Q: What chemical problem does this site pose for a binder?

A: The target, a glutaredoxin-type arsenate reductase from Nitrospiraceae, presents helices and a loop where hydrophobic side chains lie among acidic and basic ones. A binder has to cover the greasy parts while accommodating the charges. All structures and outcomes here come from computation, not from an assay.

Q: The target sequence is: MADIVIYHKPTCSTCRQVIKLVEESGQSFIAINYYEKTFSKSTLKGLLKKAGLKSSDIIRKKEEIYKRLNLQDSQFTDDELLDILLKHPDLIQRPLVQKGEQAILARPPESVTKIL

The starting nanobody is: QVQLVETGGGLVQPGGSLRLSCTASGFTSSIDYLTWYRQAPGKQRELVAVIIIDLGLTNYTDSVRGRFTISRDNTKNMVYLQMNSLKPEDTAVYYCNVDESESWGQGTQVTVSS

The predicted pose of the binder on its target:
């Protein structure tokens, strides 16, 4: 079982930088493309809890779907926002990195070293 | 081809109500979300309300929140915009669209004037 799980998008430059940092640490890891192996609600909710983040903290606000759903003016609950993120993976900020009971949104990429 | 038909507009006094209807047809796949837009003369088209079909979640621009309600009738494949407490600033041509299709209807004129 790998020590570290990296949830990423392969075309994301920040994700590649984070993978490189984890690789250089020598620790075992797996990288999961969450566009192919989509998040379950329990998995994403668990990551956010371990990272001390709300759903609103991981929304990619530059995406067209953010504007089209008018998320800037929404009064959705955190749970409703989570459902929206699960339906629209483009909205999910990456990479999300888990090591045991710790997790982090690794932006900037160097921040991943805090849980290595 | 995606076809969008808006109806229900008209002339109304401030404080009045109107219900707009959107009929959408010509889809080859399921609809993700439906949005009402409006455009006043000389202004850019702006979002008014959205419904996320599968989740049943609705959202609104702040200027209409509490006054407008977007809803869906699955049995008739229709989406509505109930507009209450209308104000002169709500005067515009209202359009619906689905999943950001490139097709637009002719819209329906709403005029709020004393």
């Amino acid at each position: 079982m790998a020590d570290i799980v990296i949830y990423h998008k392969p075309t994301c430059s920040t994700c590649r930088q984070v993978i490189k940092l984890v690789e250089e640490s020598g620790q075992s890891f797996i990288a999961i493309n969450y566009y192919e192996k989509t998040f379950s609600k329990s998995t994403l909710k668990g990551l956010l809890k371990k990272a001390g983040l709300k759903s609103s903290d991981i929304i990619r606000k530059k995406e067209e779907i953010y504007k089209r759903l008018n998320l800037q003016d929404s009064q959705f609950t955190d749970d409703e926002l989570l459902d929206i993120l699960l339906k629209h993976p483009d909205l999910i900020q990456r990479p999300l990195v888990q090591k045991g009971e710790q997790a982090i949104l690794a932006r900037p990429p160097e921040s991943v070293t805090k849980i290595l | 081809q995606v076809q969008l038909v808006e109806t229900g507009g008209g002339l109304v006094q401030p404080g009045g109500s109107l219900r707009l209807s959107c009929t959408a047809s010509g889809f080859t796949s399921s609809i993700d979300y439906l949005t009402w837009y409006r455009q006043a003369p000389g202004k850019q088209r702006e979002l008014v309300a959205v419904i996320i079909i599968d989740l049943g979640l609705t959202n609104y621009t702040d200027s209409v929140r509490g006054r407008f309600t977007i809803s869906r009738d699955n049995t008739k494949n229709m989406v509505y915009l109930q507009m209450n407490s209308l104000k002169p600033e709500d005067t515009a041509v209202y359009y619906c669209n689905v999943d950001e299709s490139e097709s637009w209807g002719q819209g329906t004129q709403v005029t709020v004037s004393s």

How do they meet?

A: With each chain numbered sequentially, not by an antibody scheme, the binder's CDR2 lies across target L69, F76, I84 and K87. CDR1 and CDR3 reach target R68, and framework residues meet the loop from target N70 to Q75. Substitutions always refer to the binder, and the parent sequence is the best design so far.

Q: Is the T35->I variant a poorer binder than the parent sequence?

A: No, it is predicted to be equivalent. This CDR1 threonine only grazes target R68, whereas isoleucine rests against it. The added contact brings no clear gain, so T35 stays.

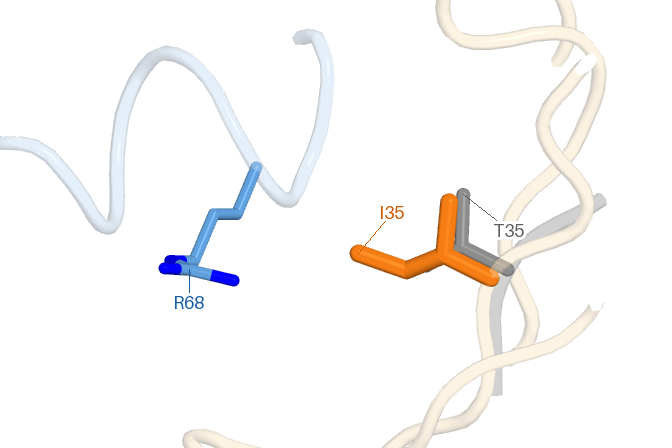
T35->I beside target R68, with the old side chain gray, the new one orange and target residues blue. In every panel, a dashed line is a polar contact in that particular model; the description keeps to bonds found in a majority of the models.

Q: What does I52->K do to target engagement?

A: It probably weakens it. I52 in CDR2 sits against target L69, I84 and K87, and with lysine no reliable pose emerges. A positive charge is presumably unwelcome on a hydrophobic patch beside another lysine.

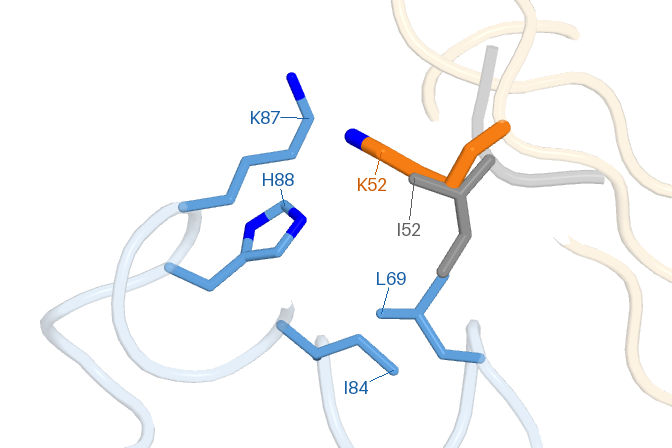
I52->K, laid onto the parent pose, with target L69, I84, K87 and H88.

Q: Does the variant with Y33->M, V50->K and L55->I outperform the parent sequence?

A: No, it is predicted to underperform. In the parent, Y33 in CDR1 covers target I65, R68 and L69, while in CDR2, V50 meets target L69 and L55 meets D83, I84 and K87. The variant has no dependable placement. A lysine facing leucine is suspect, but the three effects cannot be separated.

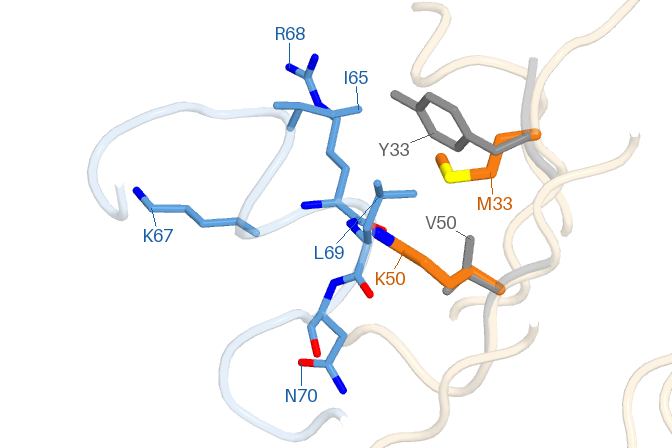
V50->K and Y33->M, laid onto the parent pose, near target I65, R68 and L69.

Q: Is binding lower or higher after N59->Q?

A: Lower, by prediction. N59 in CDR2 hydrogen-bonds to the backbone of target L69 and N70 and nestles against S74 and F76. Glutamine leaves the pose uncertain, perhaps because its extra methylene carries the amide past those partners.

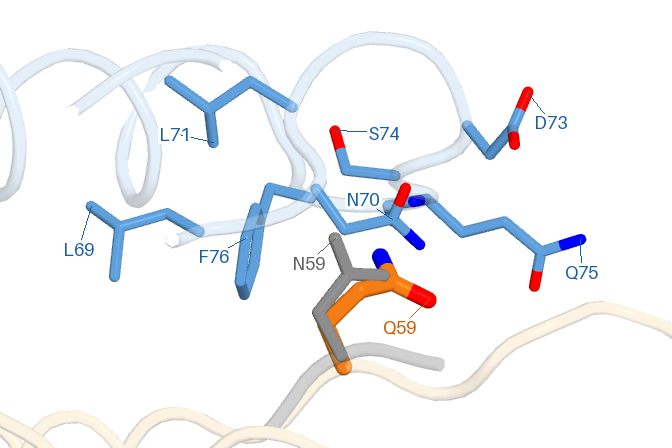
N59->Q with target L69, N70, S74 and F76.

Q: Is the Y33->K variant a poorer binder?

A: Yes, it is predicted to be poorer. The ring that lies on target I65, R68 and L69 is gone, and no convincing complex forms in the model. Repulsion between lysine and target R68 is a plausible cause.

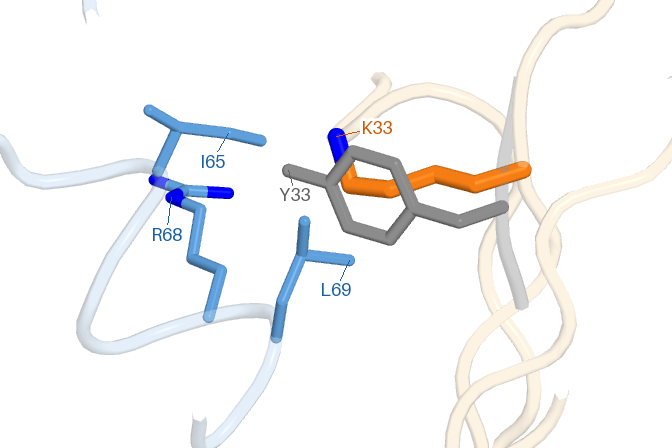
Y33->K with target I65, R68 and L69.

Q: What follows from Y33->S, I53->F and T58->K together?

A: Probably stronger engagement, and this becomes the parent sequence. S33 trades the tyrosine's packing for a hydrogen bond to target R68. The backbone of binder D99 also bonds to R68 and binder D32 reaches target H88, while binder E100 shifts its packing from target R68 to E64. In CDR2, position 53 has no lasting contact and 58 only brushes target F76, before and after. That points toward serine, though nothing isolates it.

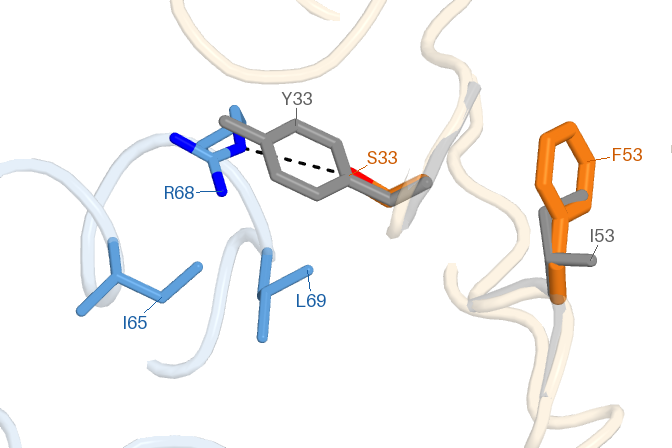
Y33->S and I53->F with target I65, R68 and L69.

Q: Does L55->I alone outperform the new parent sequence?

A: No, it is predicted to underperform badly. Leucine fits against target D83, I84 and K87, yet its isomer gives no trustworthy pose. Branching next to the backbone may spoil that fit.

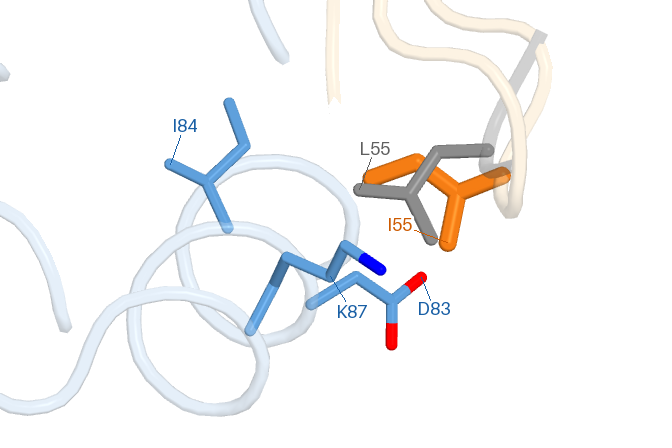
L55->I with target D83, I84 and K87.

Q: Is binding lower or higher after I52->V, L57->W and D99->G?

A: The prediction is far lower, with no settled pose. Valine shortens the side chain on target L69, I84 and K87. Tryptophan adds bulk where L57 of CDR2 meets target F76, E80 and I84. Glycine may loosen the CDR3 backbone that bonds to target R68. Any of these could be responsible.

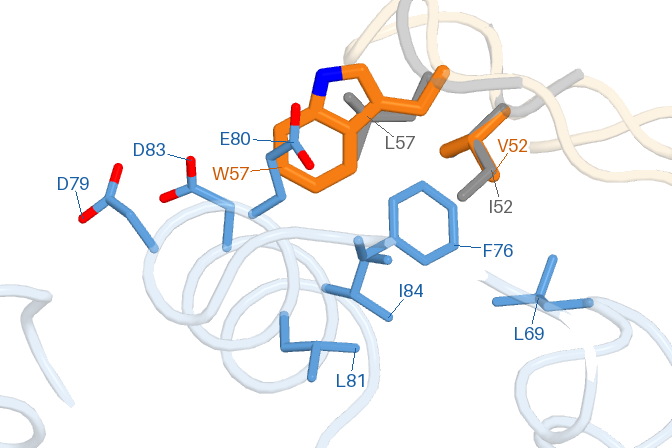
L57->W and I52->V near target L69, F76, E80 and I84.

Q: Is the variant with S33->G, I52->D and L55->I a poorer binder?

A: Yes, far poorer in the model, which cannot place it reliably. Glycine removes the hydroxyl that bonds to target R68, and aspartate brings charge to target L69 and I84. Since L55->I is already damaging alone, the other two cannot be judged.

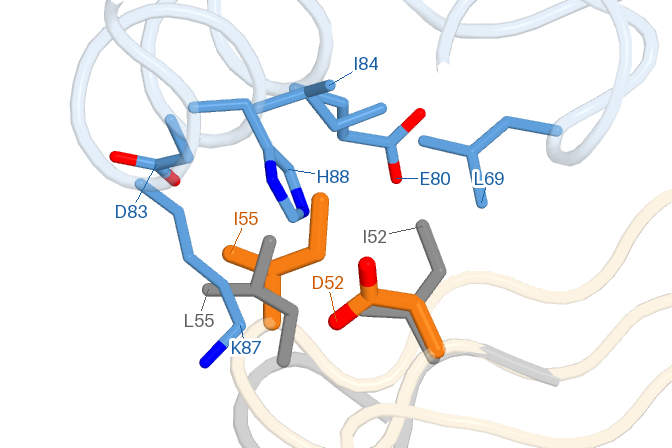
I52->D and L55->I, laid onto the parent pose, near target L69, D83, I84 and K87.

Q: What is the consequence of L55->S?

A: Probably no change in engagement, but the binder adopts a different pose. Instead of lying on target D83, I84 and K87, residue 55 touches target D57 and hydrogen-bonds to its backbone. The tie therefore does not show that serine suits the original site, and L55 stays.

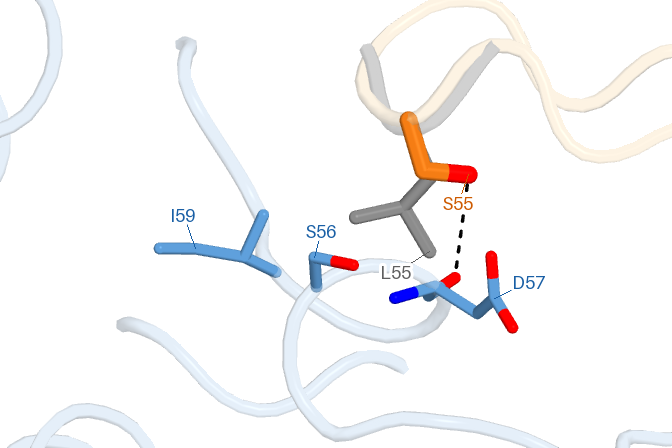
L55->S, with the parent laid onto the new pose, near target S56, D57 and I59.

Q: Does S33->E outperform the parent sequence?

A: Yes, it is predicted to, and it is carried forward. Serine offers a hydrogen bond to target R68. Glutamate forms a salt bridge with it, lies against target L69 and hydrogen-bonds to target H88, although binder D32 loses a bond to that histidine. Both reach and negative charge seem to suit this spot.

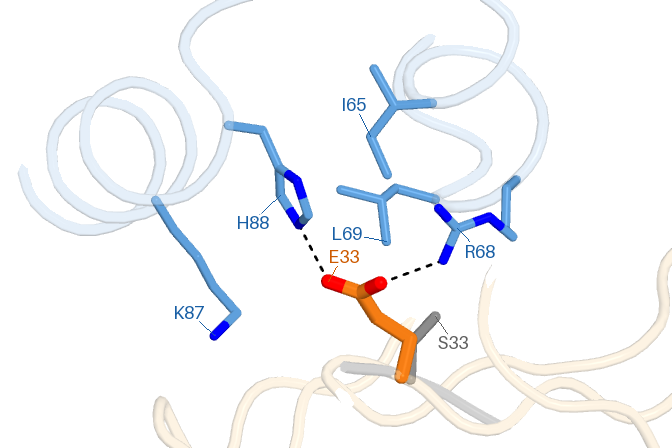
S33->E with target R68, L69 and H88.

Q: Is binding lower or higher after V50->A?

A: Much lower, as modelled. Valine touches target L69, and alanine yields no credible pose. Removing two methyl groups probably leaves a gap beside that leucine.

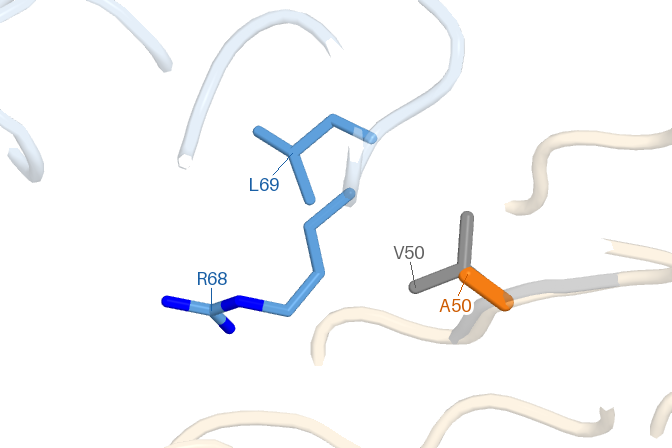
V50->A, laid onto the parent pose, with target R68 and L69.

Q: Is the I52->S variant a poorer binder?

A: Yes, it is predicted to be far poorer, and its placement is uncertain. Serine is too short to span target L69, I84 and K87 as isoleucine does. Together with the lysine result, this suggests a need for hydrophobic bulk.

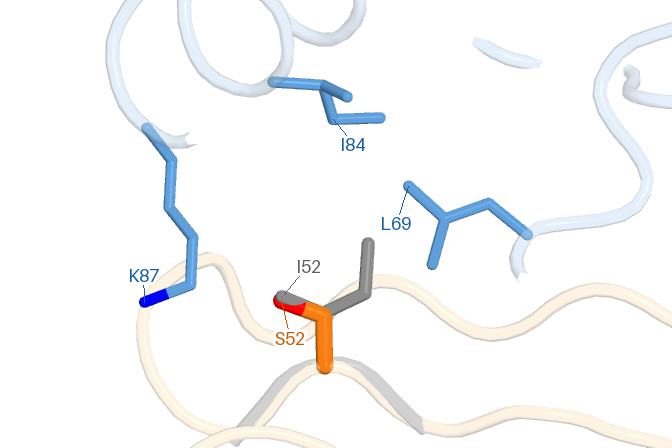
I52->S, laid onto the parent pose, with target L69, I84 and K87.

Q: What does N59->M mean for engagement?

A: Probably a severe weakening, without a reliable pose. Methionine cannot replace the amide's hydrogen bonds to the backbone of target L69 and N70. Since glutamine also loses, length appears to matter as well as polarity.

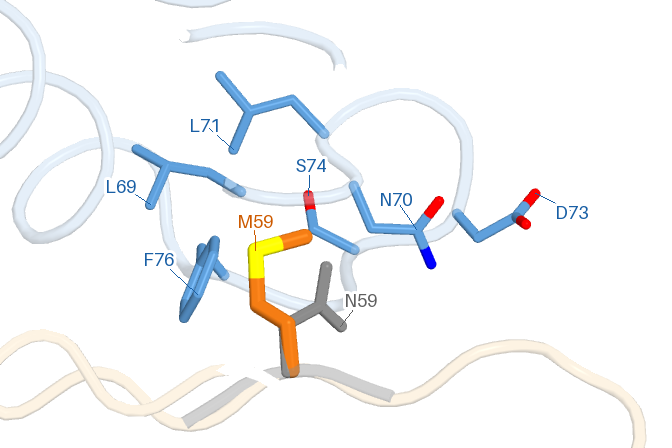
N59->M, laid onto the parent pose, with target L69, N70, S74 and F76.

Q: Does the variant with E33->Y, F53->I and D99->Y outperform the parent sequence?

A: No, it is predicted to underperform. Y33 again covers target I65, R68 and L69, but gives up the salt bridge to R68 and the bond to H88. Y99 leans on target I65 and R68 in place of a backbone hydrogen bond, and residue 53 still has no persistent contact. Aromatic packing may be a poor exchange for those polar links, though no single substitution can be blamed.

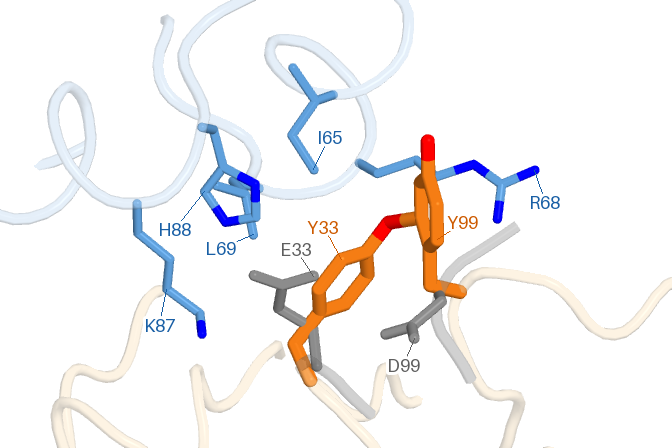
E33->Y and D99->Y with target I65, R68, L69 and H88.

Q: Is binding lower or higher after D32->Y, V50->Y and L55->M?

A: Far lower, the model suggests, and no pose is convincing. Tyrosine cannot keep the salt bridge from D32 in CDR1 to target K87. The other tyrosine may crowd target L69, and methionine reshapes the contact with target D83, I84 and K87. Their shares of the loss are unknown.

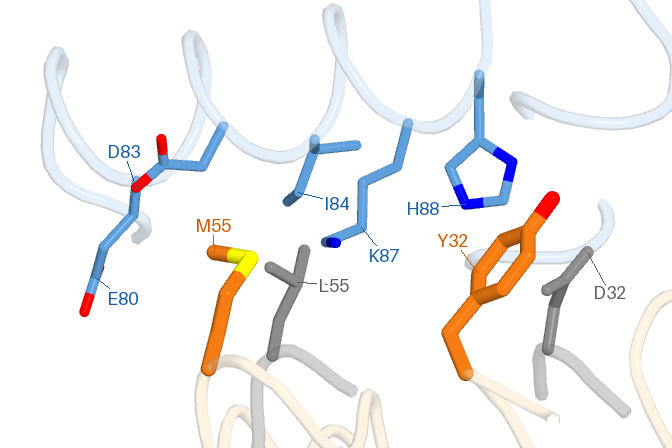
L55->M and D32->Y near target D83, I84, K87 and H88.

Q: Is the L57->Y variant a poorer binder?

A: Yes, predicted binding drops sharply and the pose becomes unreliable. Leucine tucks against target F76, E80 and I84, where a rigid ring may not fit. The earlier variant containing tryptophan here is consistent with that.

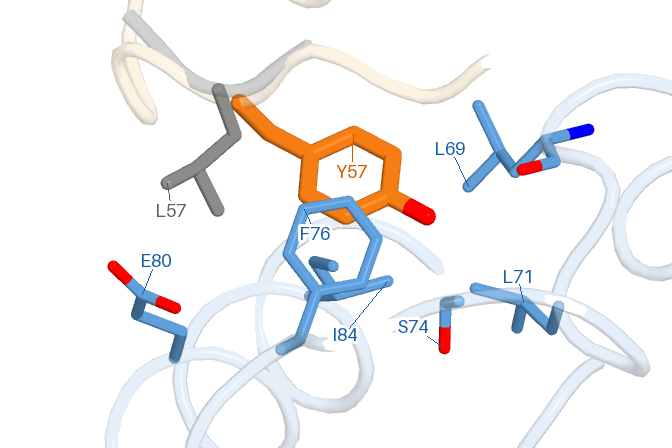
L57->Y, laid onto the parent pose, with target F76, E80 and I84.

Q: What is the consequence of D99->K?

A: Probably stronger engagement, making this the parent sequence. The backbone hydrogen bond from this CDR3 position to target R68 gives way to packing against the same arginine. Lysine's long aliphatic stem may help, but the contacts do not really explain a gain from placing like charges together.

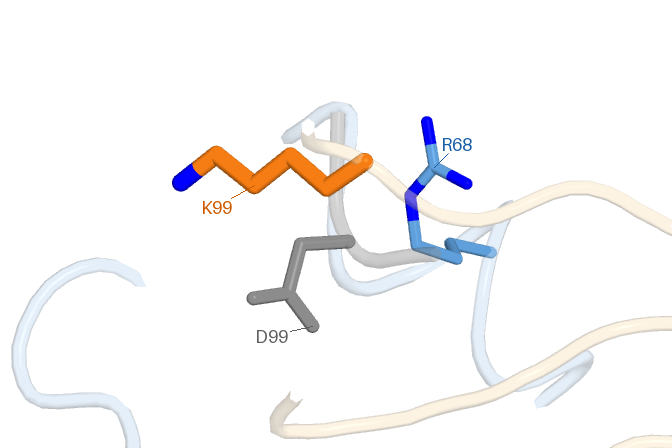
D99->K beside target R68.

Q: Does L55->V outperform that parent sequence?

A: No, it is predicted to fall far short. Valine scarcely reaches target D83 and loses leucine's contacts with I84 and K87. Like isoleucine, it branches early, which seems to suit this site poorly.

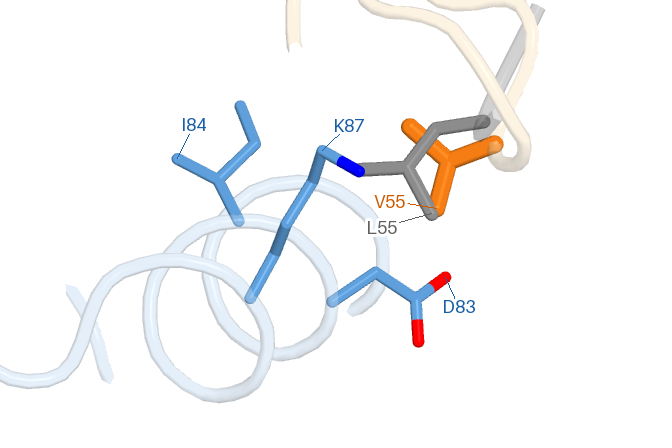
L55->V with target D83, I84 and K87.

Q: Which design is best overall?

A: The one carrying Y33->E, I53->F, T58->K and D99->K relative to the start. It has a confident modelled interface and far better predicted binding than the starting nanobody. Its sequence is: QVQLVETGGGLVQPGGSLRLSCTASGFTSSIDELTWYRQAPGKQRELVAVIIFDLGLKNYTDSVRGRFTISRDNTKNMVYLQMNSLKPEDTAVYYCNVKESESWGQGTQVTVSS

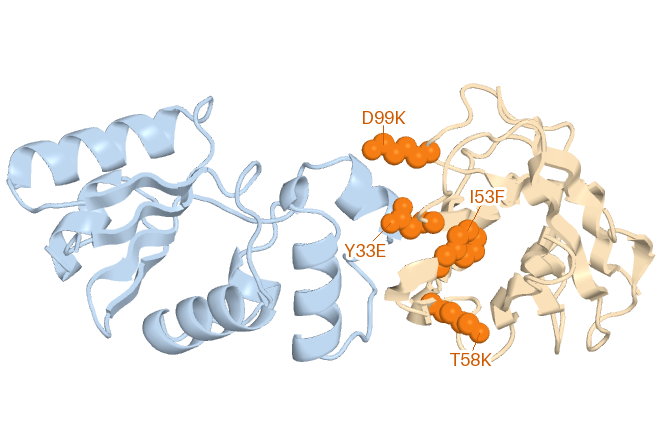
The final complex, target pale blue and binder pale orange, with side chains that differ from the start as orange spheres.

Q: What does this target want from a binder?

A: The predictions favor a closely fitted aliphatic CDR2, with V50, I52, L55 and L57 covering target L69, F76, I84 and the stem of K87. They also favor the short amide of N59 against the target's loop backbone.

Around that core, binder D32 and D54 pair with target K87, though neither is tested alone. Glutamate is preferred at binder position 33. In the final model it touches target L69 and bonds to H88, but its salt bridge to R68 is no longer evident, and binder K99 lies against that arginine. The contributions of binder F53 and K58 remain unresolved.

On the binder, the predictions argue against shrinking 50, making 52 polar or charged, early branching at 55, a ring at 57, lengthening 59 and placing lysine at 33.